Student: Which surface of the target, a YdaS family helix-turn-helix protein, does this nanobody cover? Here are the sequences.

Target: MNLLEFIKPLDKNALQALATRCDTTPGQLKQVAYGNRRANAALAIALDRETSGVVTCEETRPDIDWAYLRNSPASGETPDASRRPLRRRGERRGEDRRQSERRSGDRRA

Starting nanobody: EVQLVESGGGLVQPGGSLRLSCTTSTSGYSIILEGWYRQAPGKQRELVASIFVNDSTYYADSMKGRFTISRDNARNTVFLEMNNLTTEDTAVYYCNAILISTRGDFATYWGQGTQVTVSS

Tutor: It covers a largely hydrophobic patch: target M1, F6 and P9, the helical stretch from N13 to R21, and T51, S52 and V54. Numbering runs sequentially along each chain, without an antibody scheme. All the structures and binding changes here are computational predictions, not observations.

Student: The first round tries L33->P in CDR1, where the leucine rests against target F6 and V54. What happens?

Tutor: Predicted affinity is much lower, and no reliable pose emerges. Proline probably removes useful packing and may distort the backbone. The starting design remains our reference, the best so far, on which each round builds.

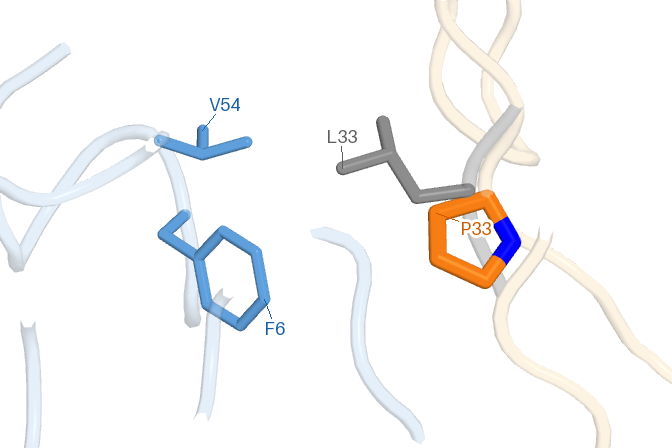
L33->P is overlaid on the earlier pose near target F6 and V54, with the old side chain gray, the new orange and target residues blue. In every panel, a dashed line is a polar contact in that particular model; the discussion ignores those that don't recur across predictions.

Student: What about T57->I/F106->L/T108->S? T57 in CDR2 has no steady contact; in CDR3, F106 meets target A17, L18 and R21, and T108 grazes target S52.

Tutor: Predicted binding is improved, making this the reference. L106 keeps target A17 and R21, and binder S108 and N96 both hydrogen-bond to target S52, though binder L33 loses target V54. The new bonds may explain the gain, but no substitution can be credited individually.

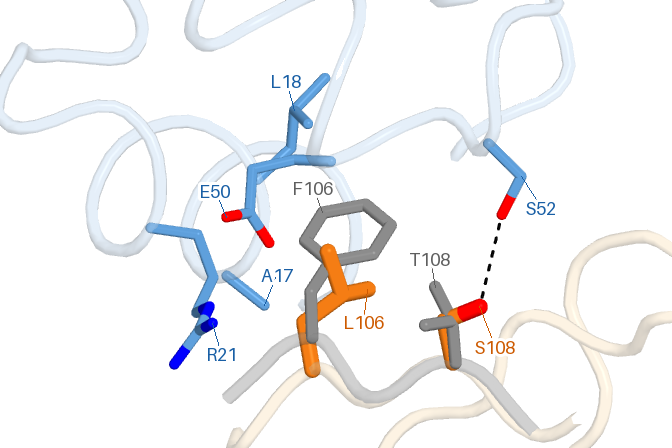
F106->L/T108->S is shown near target A17, L18, R21 and S52, with the old binder overlaid on the new pose.

Student: I98 in CDR3 lies against target T51. How does I98->R fare?

Tutor: Computed binding goes down sharply, and the binder cannot be placed with confidence. A long, charged side chain probably fits this spot poorly.

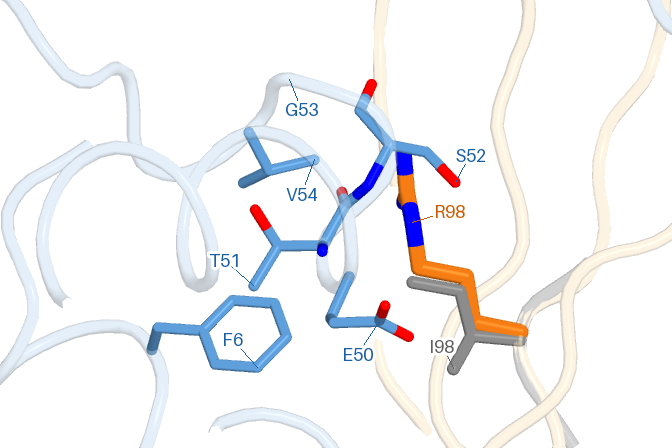
I98->R is overlaid on the earlier pose near target F6, T51 and S52.

Student: And F52->L/G104->A/L106->A? F52 in CDR2 covers target M1, F6 and P9; in CDR3, G104 brushes target A17, and L106 meets A17 and R21.

Tutor: Together they are expected to hurt. The pose shifts and L52 loses target P9, while A106 keeps target A17 but trades packing on R21 for a backbone hydrogen bond. Binder I32 and L33 gain contacts, apparently too little to offset the smaller side chains at 52 and 106.

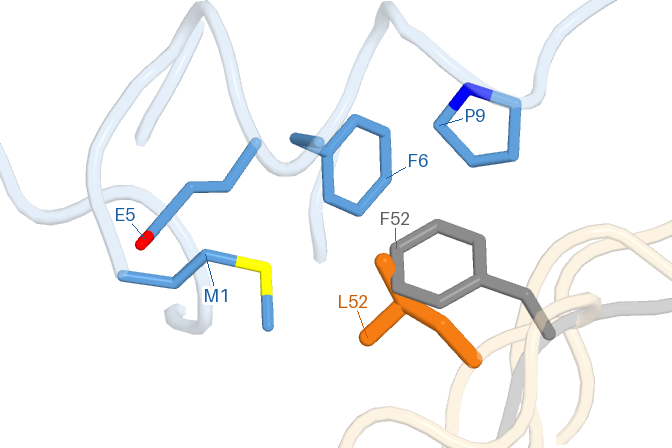
F52->L is shown beside target M1, F6 and P9.

Student: F52->H/Y58->F/S108->D changes that same phenylalanine, along with CDR2's Y58, which touches target M1, and S108, which bonds to target S52. What follows?

Tutor: Predicted binding is weaker. All three keep their partners in a shifted pose, and H52 adds a hydrogen bond to target F6's backbone. Some packing appears elsewhere, but binder N96 loses target S52 and binder L106 loses target A17. Burying more polar groups may be costly, though the effects cannot be separated.

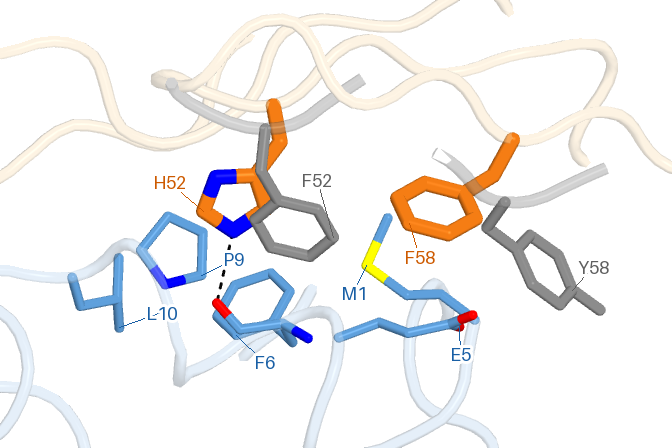
F52->H/Y58->F is shown with target M1, F6, P9 and L10.

Student: N96 in CDR3 hydrogen-bonds to target S52. What does N96->W do?

Tutor: It is expected to hurt badly. Tryptophan still bonds to target S52 and adds packing there and on V54, so the contacts don't explain the loss. Its bulk may be hard to accommodate.

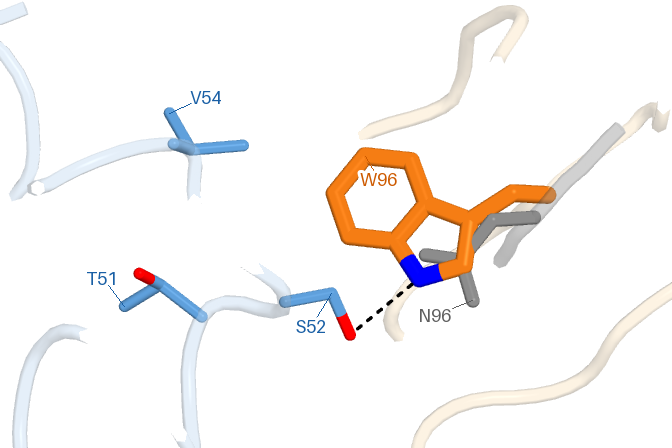
N96->W is shown beside target T51, S52 and V54.

Student: How about Y58->W, where the tyrosine leans on target M1?

Tutor: Predicted binding is essentially unchanged, so the reference stays. The pose shifts, with W58 still on target M1 and binder I98 reaching target F6. Either ring seems to serve.

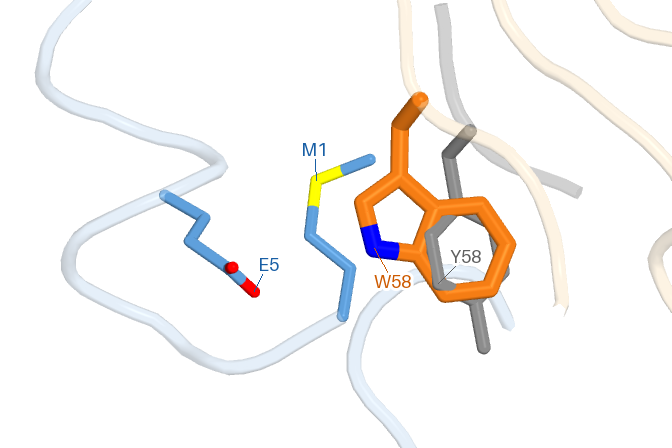
Y58->W is shown with target M1 and E5.

Student: I32 in CDR1 touches target A14. What comes of I32->V?

Tutor: Predicted affinity is higher, and this becomes the reference. Valine still touches target A14, so the contacts offer no clear reason. The pose shifts, perhaps because a shorter side chain settles more easily against the helix.

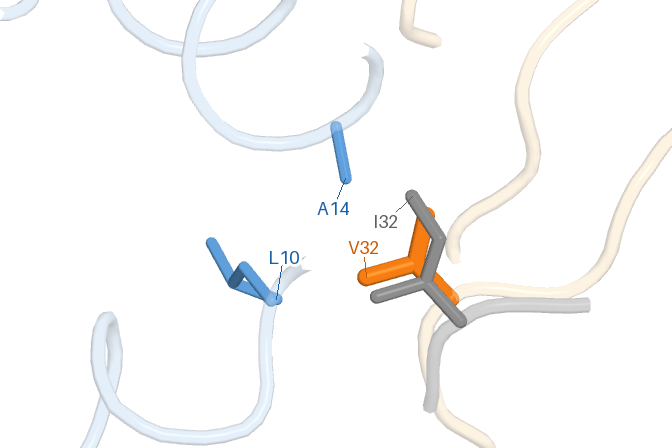
I32->V is shown near target L10 and A14.

Student: What of L33->Y/I98->V/S108->D? Those residues currently meet target F6, T51 and S52, respectively.

Tutor: Predicted binding is greatly reduced, with no trustworthy pose to inspect. An added hydroxyl, lost packing or a new charge could each contribute.

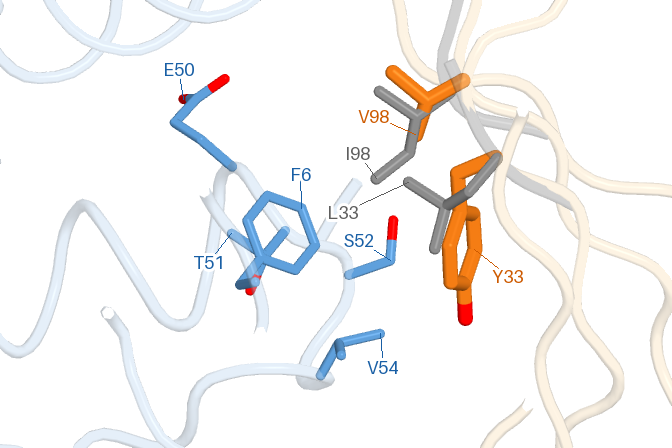
L33->Y/I98->V is overlaid on the earlier pose near target F6, T51 and V54.

Student: V53 in CDR2 makes no lasting contact with the target. Does V53->A matter?

Tutor: Computed binding goes up, and the substitution joins the reference. Alanine makes no steady contact either, but the pose shifts. The effect may be indirect, through the loop carrying binder F52 and N54.

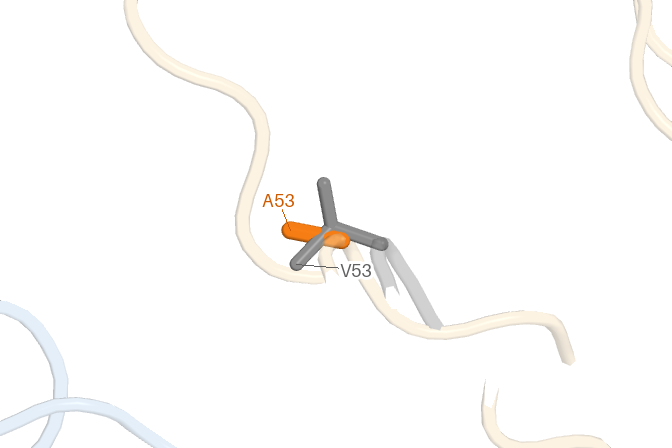
V53->A is shown with no target residue close enough to draw.

Student: Then V32->I/L106->V/S108->G? In this reference, V32 touches target A14, L106 spans target A17, L18 and R21, and S108 bonds to target S52.

Tutor: Predicted binding is far weaker. I32 keeps target A14, but V106 loses L18 and G108 only skims S52. Binder Y37, L47 and I100 also lose packing, despite gains elsewhere. The missing hydrogen bond, the shorter reach at 106 and the return to isoleucine may all contribute.

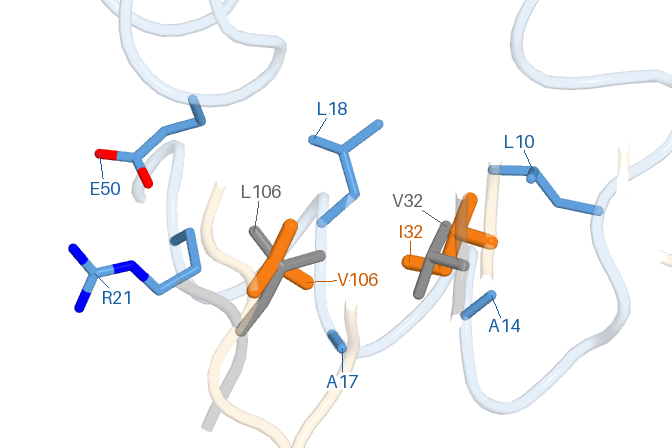
V32->I/L106->V is shown with target A14, A17, L18 and R21.

Student: Binder L33 sits against target F6. What happens with L33->S?

Tutor: Computed binding goes down steeply. The pose shifts and serine hardly reaches target F6, suggesting that this aromatic ring needs a sizeable nonpolar partner.

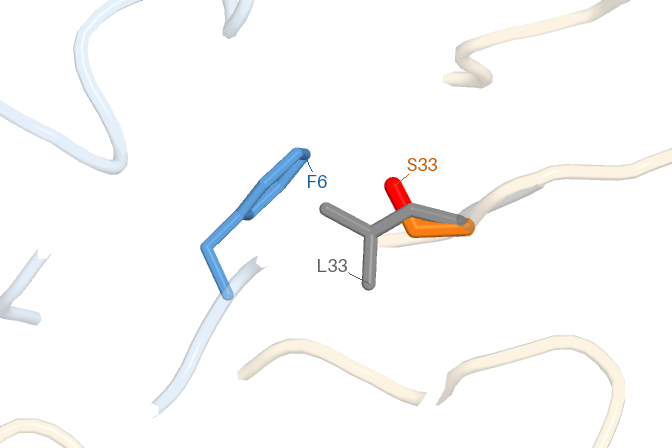
L33->S is shown near target F6, with the old binder overlaid on the new pose.

Student: And D55->G, at a CDR2 position with no steady target contact?

Tutor: Predicted affinity stays about level, so the reference keeps D55. Glycine finds no partner either, and this side chain seems to matter little.

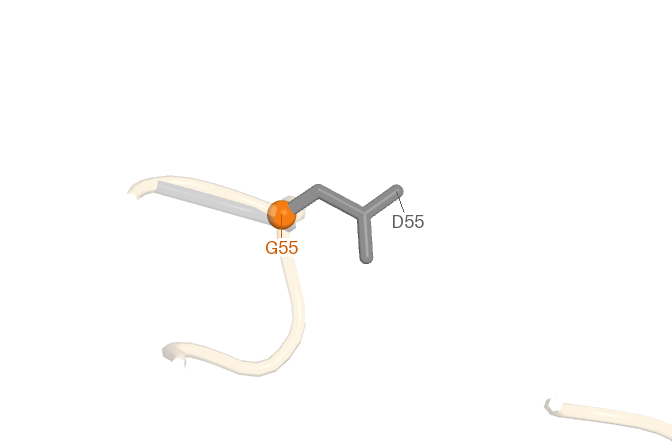
D55->G is shown with the old binder overlaid on the new pose and no target residue near enough to draw.

Student: What if L33->F replaces the leucine facing target F6?

Tutor: Predicted binding is roughly unchanged, and leucine stays. Phenylalanine touches target F6 and V54, so it probably does the same hydrophobic job.

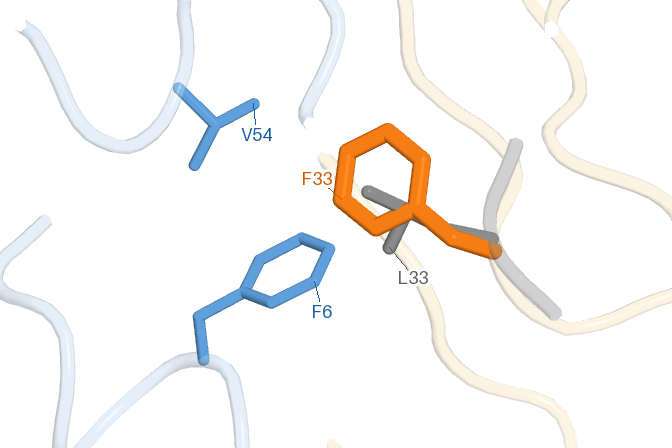
L33->F is shown beside target F6 and V54.

Student: How does L33->P fare on the current reference, again replacing that contact with target F6?

Tutor: Predicted affinity is far lower. This time proline has a modelled contact with target F6, but touching it appears insufficient. Its short reach, rigid ring and missing backbone NH are plausible causes.

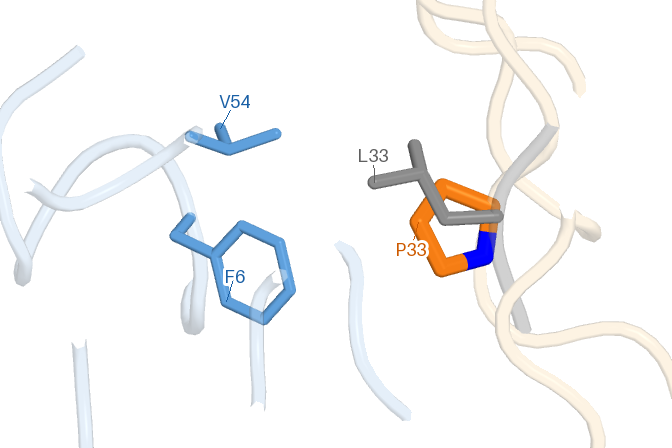
L33->P is shown beside target F6 and V54.

Student: I100 in CDR3 lies across target A14 and A17. What about I100->A?

Tutor: Predicted binding is reduced. Alanine loses both contacts and only grazes target N13. Those small target alanines probably need a larger side chain to reach them.

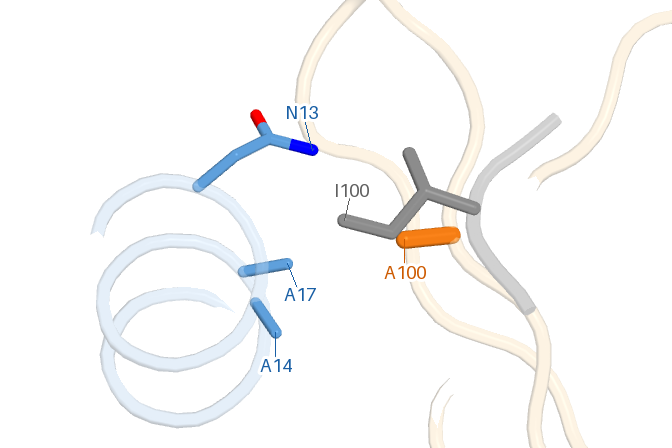
I100->A is shown with target N13, A14 and A17.

Student: And I98->R on this reference, where the isoleucine still meets target T51?

Tutor: It is expected to hurt severely. In a shifted pose, arginine keeps target T51 and hydrogen-bonds to S52 and the E50 backbone, while binder N96 loses its bond to target S52. The new bonds probably cannot repay that loss and the cost of partly burying a charge.

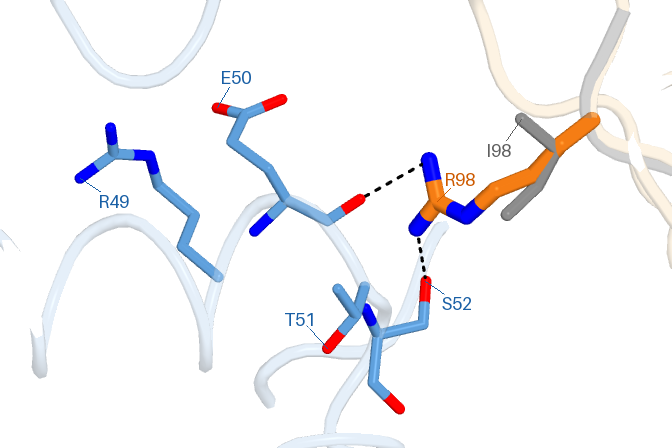
I98->R is shown near target E50, T51 and S52, with the old binder overlaid on the new pose.

Student: Which design comes out best overall?

Tutor: The one carrying I32->V/V53->A/T57->I/F106->L/T108->S. Its predicted binding is much stronger than the starting design's, and its interface is modelled with confidence.

Final nanobody: EVQLVESGGGLVQPGGSLRLSCTTSTSGYSIVLEGWYRQAPGKQRELVASIFANDSIYYADSMKGRFTISRDNARNTVFLEMNNLTTEDTAVYYCNAILISTRGDLASYWGQGTQVTVSS

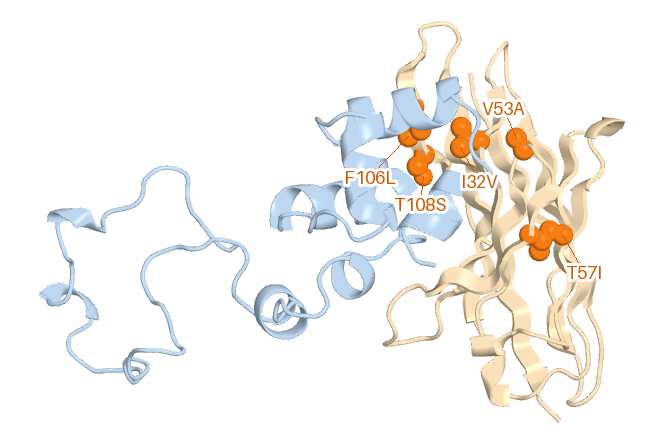
The whole final complex shows the target in pale blue, the binder in pale orange and the side chains that differ from the start as orange spheres.

Student: So what does this target want from a binder?

Tutor: The predictions favor hydrophobic cover over target M1, F6 and P9: leucine or phenylalanine at binder 33, tyrosine or tryptophan at 58, and probably phenylalanine at 52. Along the target helix, they favor valine at binder 32, isoleucine at 100 and probably leucine at 106. Binder I98 covers target T51, and framework L47 covers target V54.

Target S52 appears to suit neutral hydrogen-bonding partners: binder N96 and S108, with framework Y37 bonding to its backbone. The evidence for binder 52, 106 and 108 comes only from combined substitutions. Away from direct contact, alanine is favored over valine at binder 53.

The predictions argue against proline or serine at binder 33, tryptophan at 96, arginine at 98 and alanine at 100. A side chain that fits seems to matter more than one that simply adds contacts.